# Tuning a minibinder against a DUF1877 protein

The target is a DUF1877 domain-containing protein from Cyanobacteriota. Its binding site spans helices and loops, mixing acidic side chains with exposed backbone and nonpolar groups.

Target sequence: MTVRSEVCKMNAYLIKIAQVNSESVIRSADAVQKTIKDAQNNTNRILNLDESWCGIHFVMTGEYPIPRQEALQRGISWDDDSLENVLMGGSPTQYRTKLDVARYLKPKEVAKVAEKLSNLTVKQFEEWYDPEALMEEHIPPEIWDEGSEPRGWLISYFMKLVEFYKATTASGEGLLIYID

Starting binder, a helical design of 64 residues: SPEDEVRYLAAQAKQAGDFDADEVVDKLEAYLDRAEARSGVPISDEERGRLKRRIRRKLARLHA

Modelled complex:
Amino acid sequence: MTVRSEVCKMNAYLIKIAQVNSESVIRSADAVQKTIKDAQNNTNRILNLDESWCGIHFVMTGEYPIPRQEALQRGISWDDDSLENVLMGGSPTQYRTKLDVARYLKPKEVAKVAEKLSNLTVKQFEEWYDPEALMEEHIPPEIWDEGSEPRGWLISYFMKLVEFYKATTASGEGLLIYID
Amino acid sequence: SPEDEVRYLAAQAKQAGDFDADEVVDKLEAYLDRAEARSGVPISDEERGRLKRRIRRKLARLHA
Repeated sequence: MTVRSEVCKMNAYLIKIAQVNSESVIRSADAVQKTIKDAQNNTNRILNLDESWCGIHFVMTGEYPIPRQEALQRGISWDDDSLENVLMGGSPTQYRTKLDVARYLKPKEVAKVAEKLSNLTVKQFEEWYDPEALMEEHIPPEIWDEGSEPRGWLISYFMKLVEFYKATTASGEGLLIYID
Repeated sequence: SPEDEVRYLAAQAKQAGDFDADEVVDKLEAYLDRAEARSGVPISDEERGRLKRRIRRKLARLHA
């Protein structure tokens, strides 16, 4: 079973983390678990990308997403300024998820990623959207040849992701990212 | 693997800063020829086409 077949049924989540809580989420799986639970009652602090995250990642980077641990094992790396960091960046936490572990970007890392992400306009994202390429590479959820609806769906989530990074940067916060 | 080589060549092009995409694709093709010779397993024209499209997408993103 490949990583790609497993990720097609998983959602990506991003949660704003107040700076005071940075150390605890890095060092404590219980702190991460409580953060995830509390976010269910405070929806402005969490973004659920649903199954759109693989498509967004592919359009932004030209690649399917690779968990950081797998990338290290295969000798794959990317620069601090790569858009791969939008969903696959950050430092590992102690909280295990279905794909890997939840990852944390500290406020300075969030701001750096947000700056790179803000340079990618919606128009550029639309120009890079290529349903034939998405189907060729079997990018989940493999709906890209079903007319125009998947395009609008993906762009809508991309815009939410951009705004979430922008808002998090503006408040000086970190981000917890996990795929489950 | 061919997919890992795509990532490596794109990373190398990014580090160089000024790259010619056709030259990068030629390097990929040369790698694929060597991999085929070593393994004895043919790499189809369809697979070569897919890998070339993949690396061109990565290179295009480097200028964004």

Every structure and binding outcome here is computed, not measured. Each trial modifies the parent sequence, meaning the best design so far, and its substitutions carry forward only if they improve on it.

## Charged side chains on helices 1 and 3

Is D4Y with K58E a predicted gain, loss or wash? A loss. On binder helix 1, Tyr4 trades a salt bridge to target Arg74 for packing and a hydrogen bond to target Glu70. On helix 3, Glu58 loses lysine's salt bridge to target Glu63 and places negative charge beside both Glu63 and Glu84. Repulsion is a plausible cause, though neither substitution is tested alone.

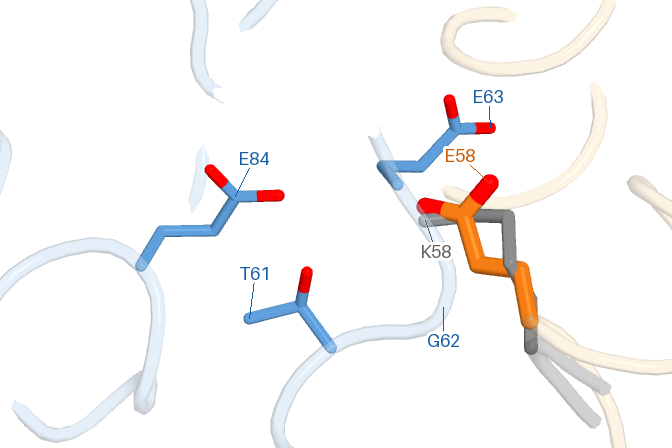
K58E near target Glu63 and Glu84, with the old side chain gray, the new one orange and target residues blue. Here and below, any dashes link polar atoms that lie close in one sampled model; the text goes by what most predictions agree on, which may be fewer bonds.

What consequence do R7L and R53E have for predicted binding? It becomes far weaker. Binder Arg7 forms salt bridges with target Glu63 and Glu84 and a hydrogen bond to the Tyr64 backbone, whereas leucine offers only packing. Binder Glu53 turns an attraction to target Glu136 into a meeting of like charges. Both changes seem poorly matched to this acidic surface.

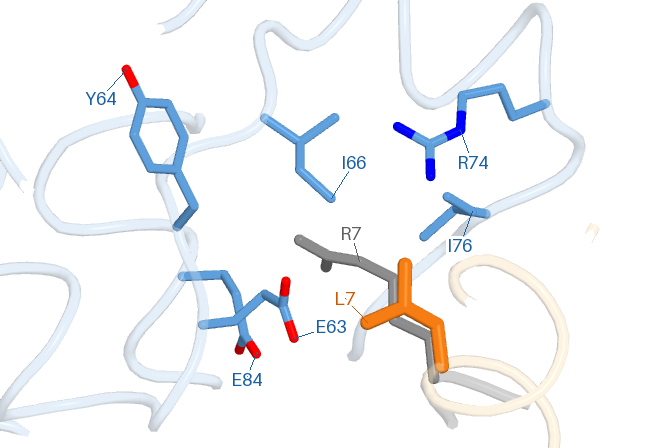
R7L beside target Glu63, Tyr64, Ile76 and Glu84.

What happens to modelled affinity when E3A and K14Q are introduced? It falls. Binder position 3 has no lasting contact before or after. Binder Lys14, however, pairs with target Asp79 and Asp81, while neutral glutamine only grazes Asp79. Binder Arg50 also loses its hold on target Glu137, so lost charge pairing may explain the decline.

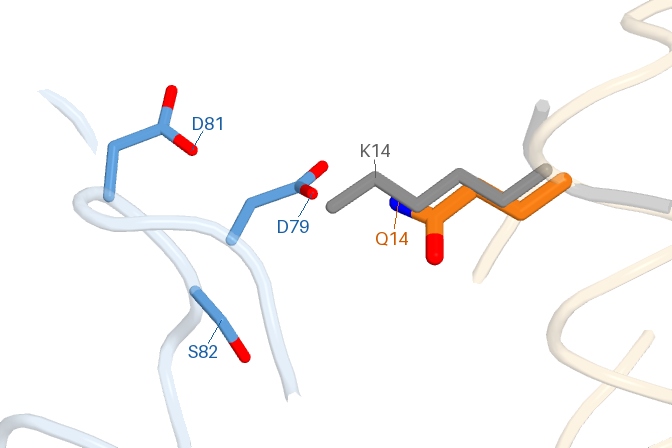
K14Q beside target Asp79, Asp81 and Ser82.

Were the binder to carry R57F and R61H, how would it fare against the parent sequence? Likely far worse. In the parent, binder Arg57 pairs with target Glu137, and binder Arg61 hydrogen-bonds to the target's Val59 backbone while resting against Trp128. The variant cannot be placed reliably, so what the new rings do is unknown.

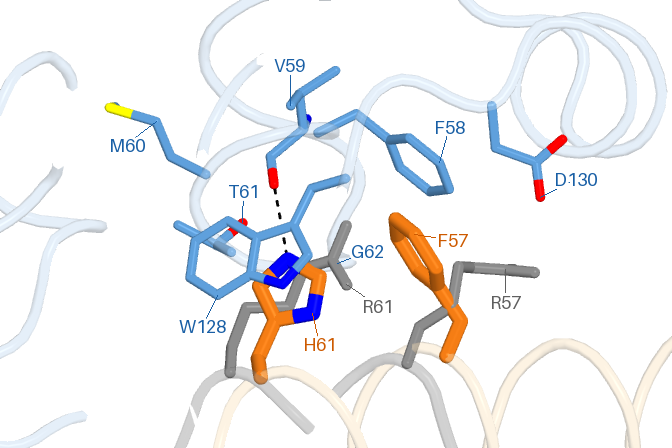
R57F and R61H near target Phe58, Val59 and Trp128.

Are R54K and R57G likely to harm binding? No, they are predicted to help, and both carry forward. Binder Lys54 keeps the salt bridges to target Glu63 and Glu137 and adds packing against Glu137. Binder Gly57 gives up arginine's contacts, but neighbouring Arg61 gains a hydrogen bond to the target's Phe58 backbone. These gains may compensate, though the contacts do not fully explain the improvement.

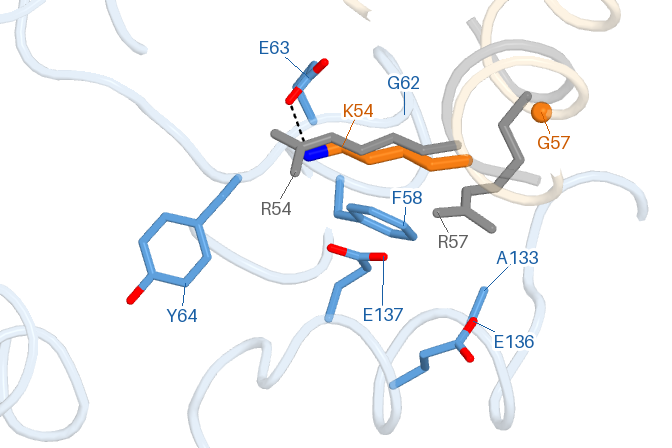
R54K and R57G near target Phe58, Glu63 and Glu137.

Does R7H with K58V come out as a computed gain, loss or wash? A loss. Binder His7 and Val58 both still touch target Glu63, but neither forms a salt bridge, and binder Lys14 lets go of target Asp81. Packing alone appears a poor replacement for charge pairing at these positions.

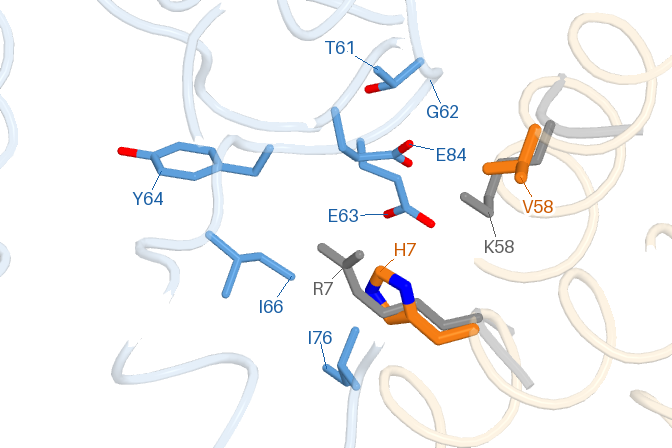
R7H and K58V near target Glu63, Ile76 and Glu84.

What do R7Q and R53K mean for predicted binding? It becomes much weaker. Binder Gln7 hydrogen-bonds to target Glu63 but lacks the charge for arginine's salt bridges. Binder Lys53 switches from target Glu136 to Asp130, and binder Lys54 now lies near the target's positive Arg4. The result again suggests a preference for arginine at position 7, although the helix 3 changes may contribute.

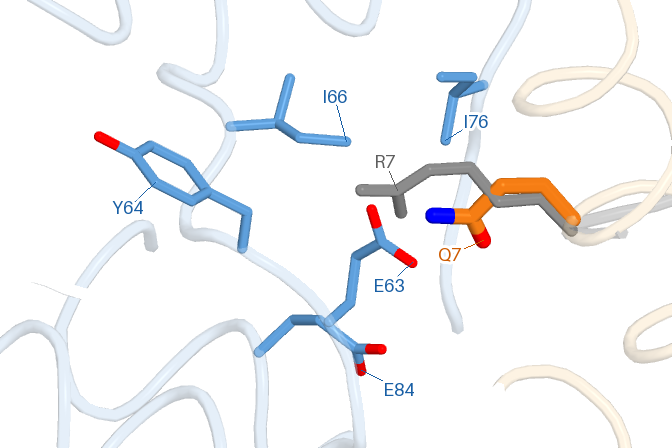
R7Q beside target Glu63, Ile76 and Glu84.

## The chain ends and helix 3

What happens to expected affinity when D4K and A64L are introduced? It rises, and both join the parent sequence. Binder Lys4 replaces the salt bridge to target Arg74 with a hydrogen bond to that residue's backbone. At the binder's C-terminus, Ala64 touches only target Trp128, while leucine also reaches Asn119 and Leu120. Fuller packing plausibly helps, but the credit cannot be divided between the substitutions.

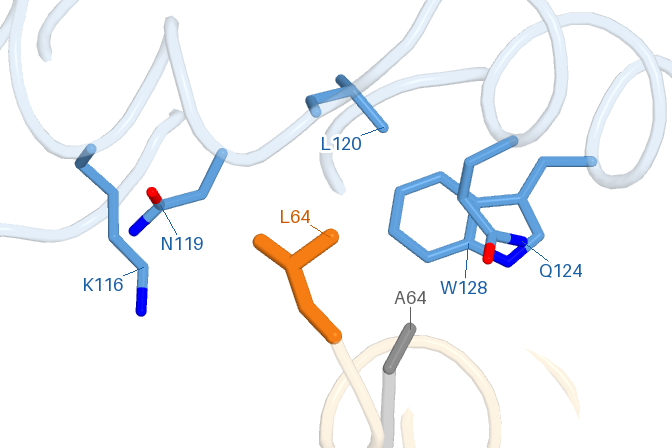
A64L beside target Asn119, Leu120 and Trp128.

How would a binder carrying R53K and R61D compare with the parent sequence? Likely far worse. No dependable bound arrangement emerges. Lysine preserves the charge at binder position 53, which faces target Glu136 in the parent. Aspartate at 61 is short and negative, and its side chain cannot donate arginine's hydrogen bonds to the target's Phe58 and Val59 backbone, making it the likelier culprit.

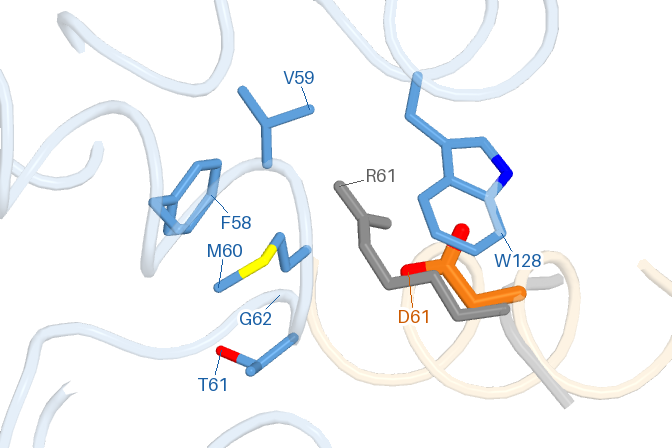
R61D laid onto the parent's pose, near target Phe58, Val59 and Trp128.

Are R50E and R61N likely to be harmful to binding? Yes, the predicted harm is large. The variant's placement is uncertain, so any explanation rests on the parent. Binder Glu50 would bring negative charge toward target Glu136 and Glu137, and binder Asn61 is probably too short to reach the target backbone as arginine does.

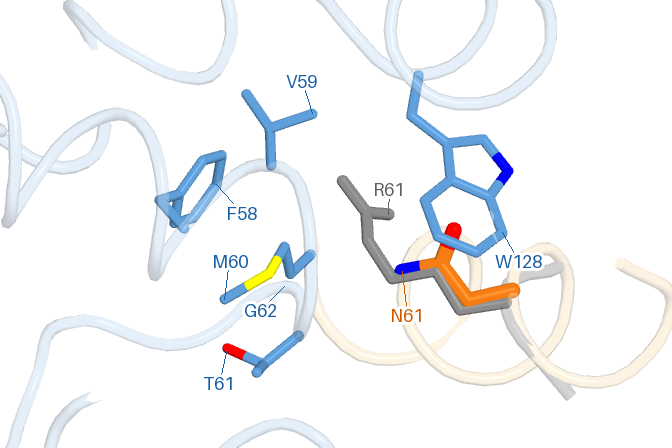
R61N laid onto the parent's pose, near target Val59, Gly62 and Trp128.

Is K54F with G57R a modelled gain, loss or wash? A gain, and both are kept. Binder Phe54 lies against target Glu63 in place of a salt bridge. The restored binder Arg57 pairs with target Glu137, nestles against Phe58 and Ala133, and hydrogen-bonds to the Gly62 backbone, a bond absent at the start. Target Glu84 also changes partners, from binder Arg7 to Lys58. Since removing Arg57 was part of an earlier gain, its value may depend on its neighbours.

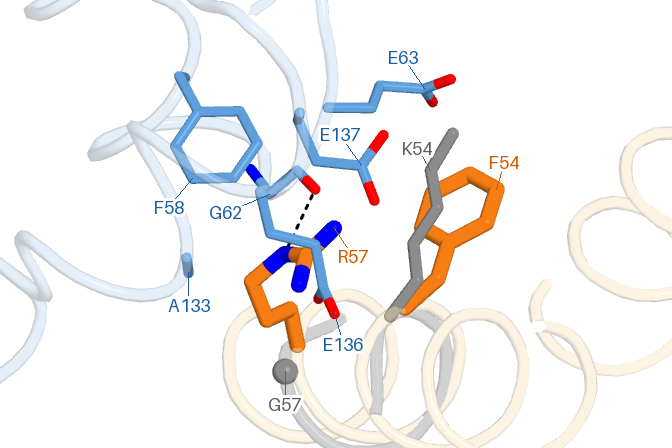
K54F and G57R near target Gly62, Glu63 and Glu137.

What consequence do D20S and K58V have for computed binding? It becomes far weaker. Binder position 20, in a loop, makes no persistent target contact with either side chain. Binder Val58 only brushes the target, forfeiting lysine's salt bridges to Glu63 and Glu84. That is the more apparent cause, though an indirect effect from the loop remains possible.

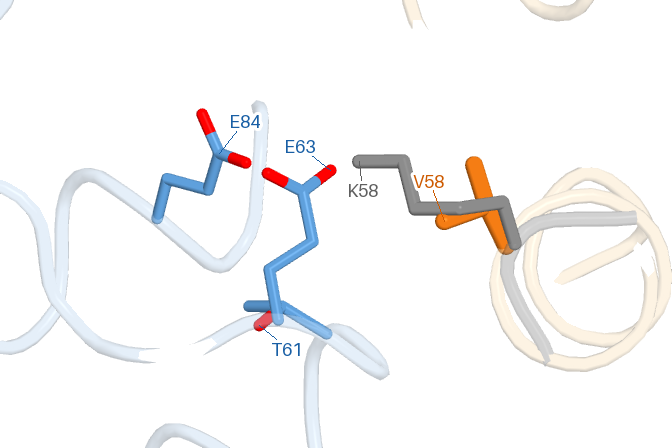
K58V beside target Thr61, Glu63 and Glu84.

## Binder position 57 and the surrounding interface

Were the binder to carry R57S and R61M, how would it fare? Likely far worse than the parent sequence. The prediction settles on no trustworthy complex. Binder Ser57 presumably cannot span the gap to target Glu137, and binder Met61, though long, has no side-chain donor for the target's Val59 backbone.

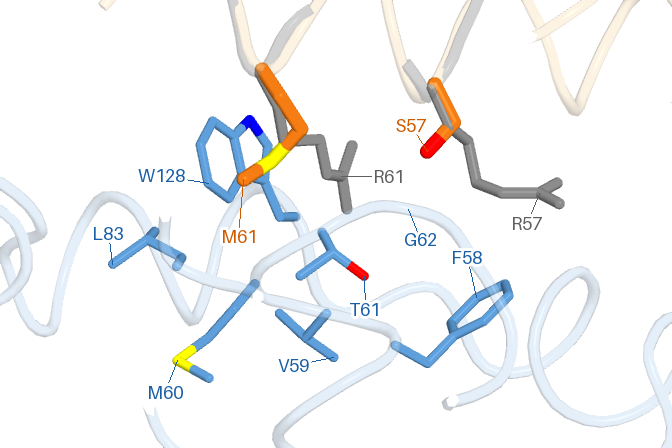
R57S and R61M laid onto the parent's pose, near target Phe58, Val59 and Trp128.

Are R57N and L64Y likely to hurt binding? Yes, a large loss is predicted. Binder Asn57 merely skims target Ala133, abandoning arginine's network. Binder Tyr64 stays against target Trp128 and hydrogen-bonds to Gln124, but leaves Leu83, Asn119 and Leu120. The larger ring may fit this patch less well, though its effect cannot be separated from that of losing Arg57.

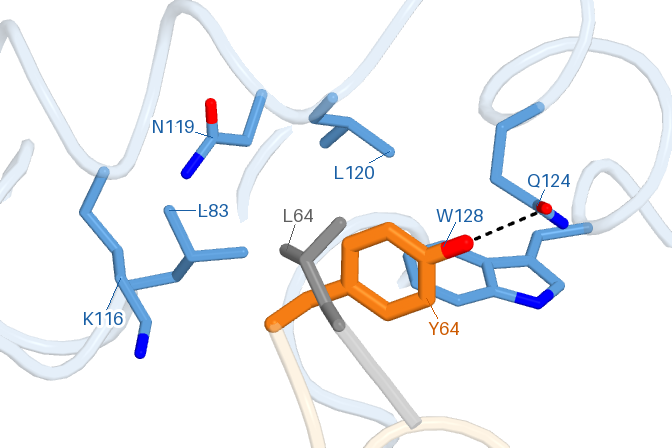
L64Y near target Leu83, Leu120, Gln124 and Trp128.

Is R50Q with R57M an expected gain, loss or wash? A large loss. Binder Gln50 hydrogen-bonds to target Glu136, and binder Met57 retains packing against target Phe58 and Gly62. Both salt bridges to target Glu137 disappear, however, suggesting that this carboxylate needs a positive partner.

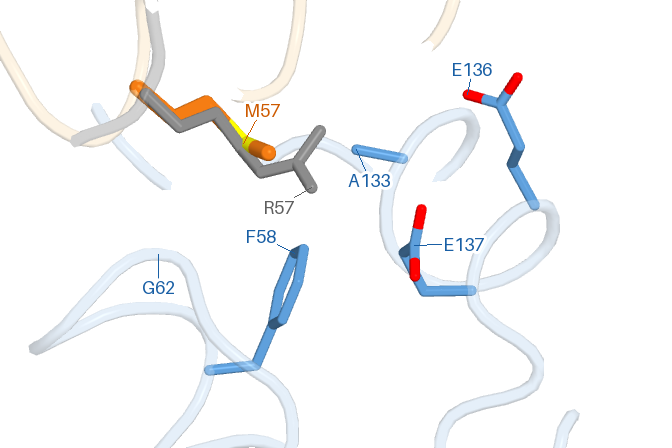
R57M beside target Phe58, Gly62 and Glu137.

Finally, is R7Q with R57K a predicted gain, loss or wash? A large loss. The variant has no reliable placement from which to read contacts. Binder Gln7 removes a charge facing target Glu63, while binder Lys57 stays positive but may not reproduce arginine's simultaneous hold on target Gly62 and Glu137.

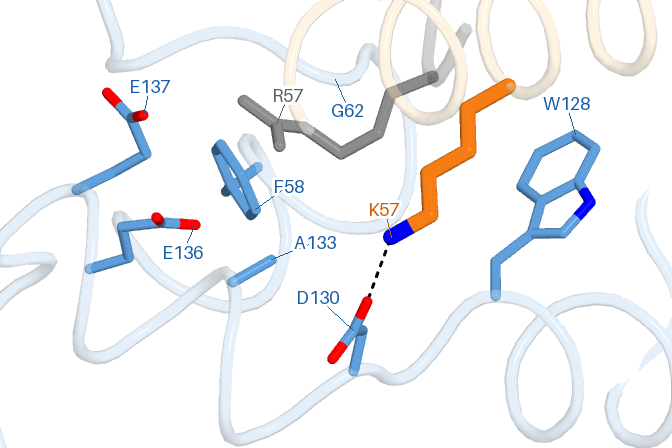
R57K near target Phe58, Gly62, Ala133 and Glu137.

## The whole interface

The best design comes from the K54F and G57R trial and is predicted to bind far better than the start, with a confidently modelled interface. Its net substitutions are D4K, R54F and A64L, since position 57 has returned to arginine.

Final sequence: SPEKEVRYLAAQAKQAGDFDADEVVDKLEAYLDRAEARSGVPISDEERGRLKRFIRRKLARLHL

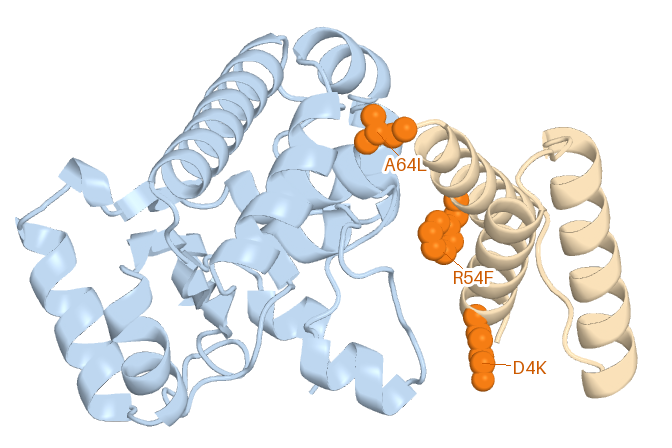
The final complex, with the target pale blue, the binder pale orange and side chains that differ from the start as orange spheres.

The predictions favor a positive binder face against the target's acidic residues. On helix 1, binder Arg7 meets target Glu63, and binder Lys14 meets target Asp79. On helix 3, binder Arg50 and Arg53 pair with target Glu137 and Glu136, while binder Lys58 bridges target Glu63 and Glu84.

They also favor arginine at binder positions 57 and 61, where its length and hydrogen-bond donors let it both pack and grip the target backbone. Every variant lacking Arg61 loses a reliable placement, although each carries a second substitution. The preference for Arg57 appears more dependent on context. Nonpolar side chains find a place at binder position 54, as phenylalanine, and at 64, as leucine against target Leu83, Leu120 and Trp128. Binder position 4 accepts lysine.

The predictions argue against acidic side chains facing the target's carboxylates, neutral replacements at binder positions 7, 14 and 58, and leaving target Glu137 without a positive partner.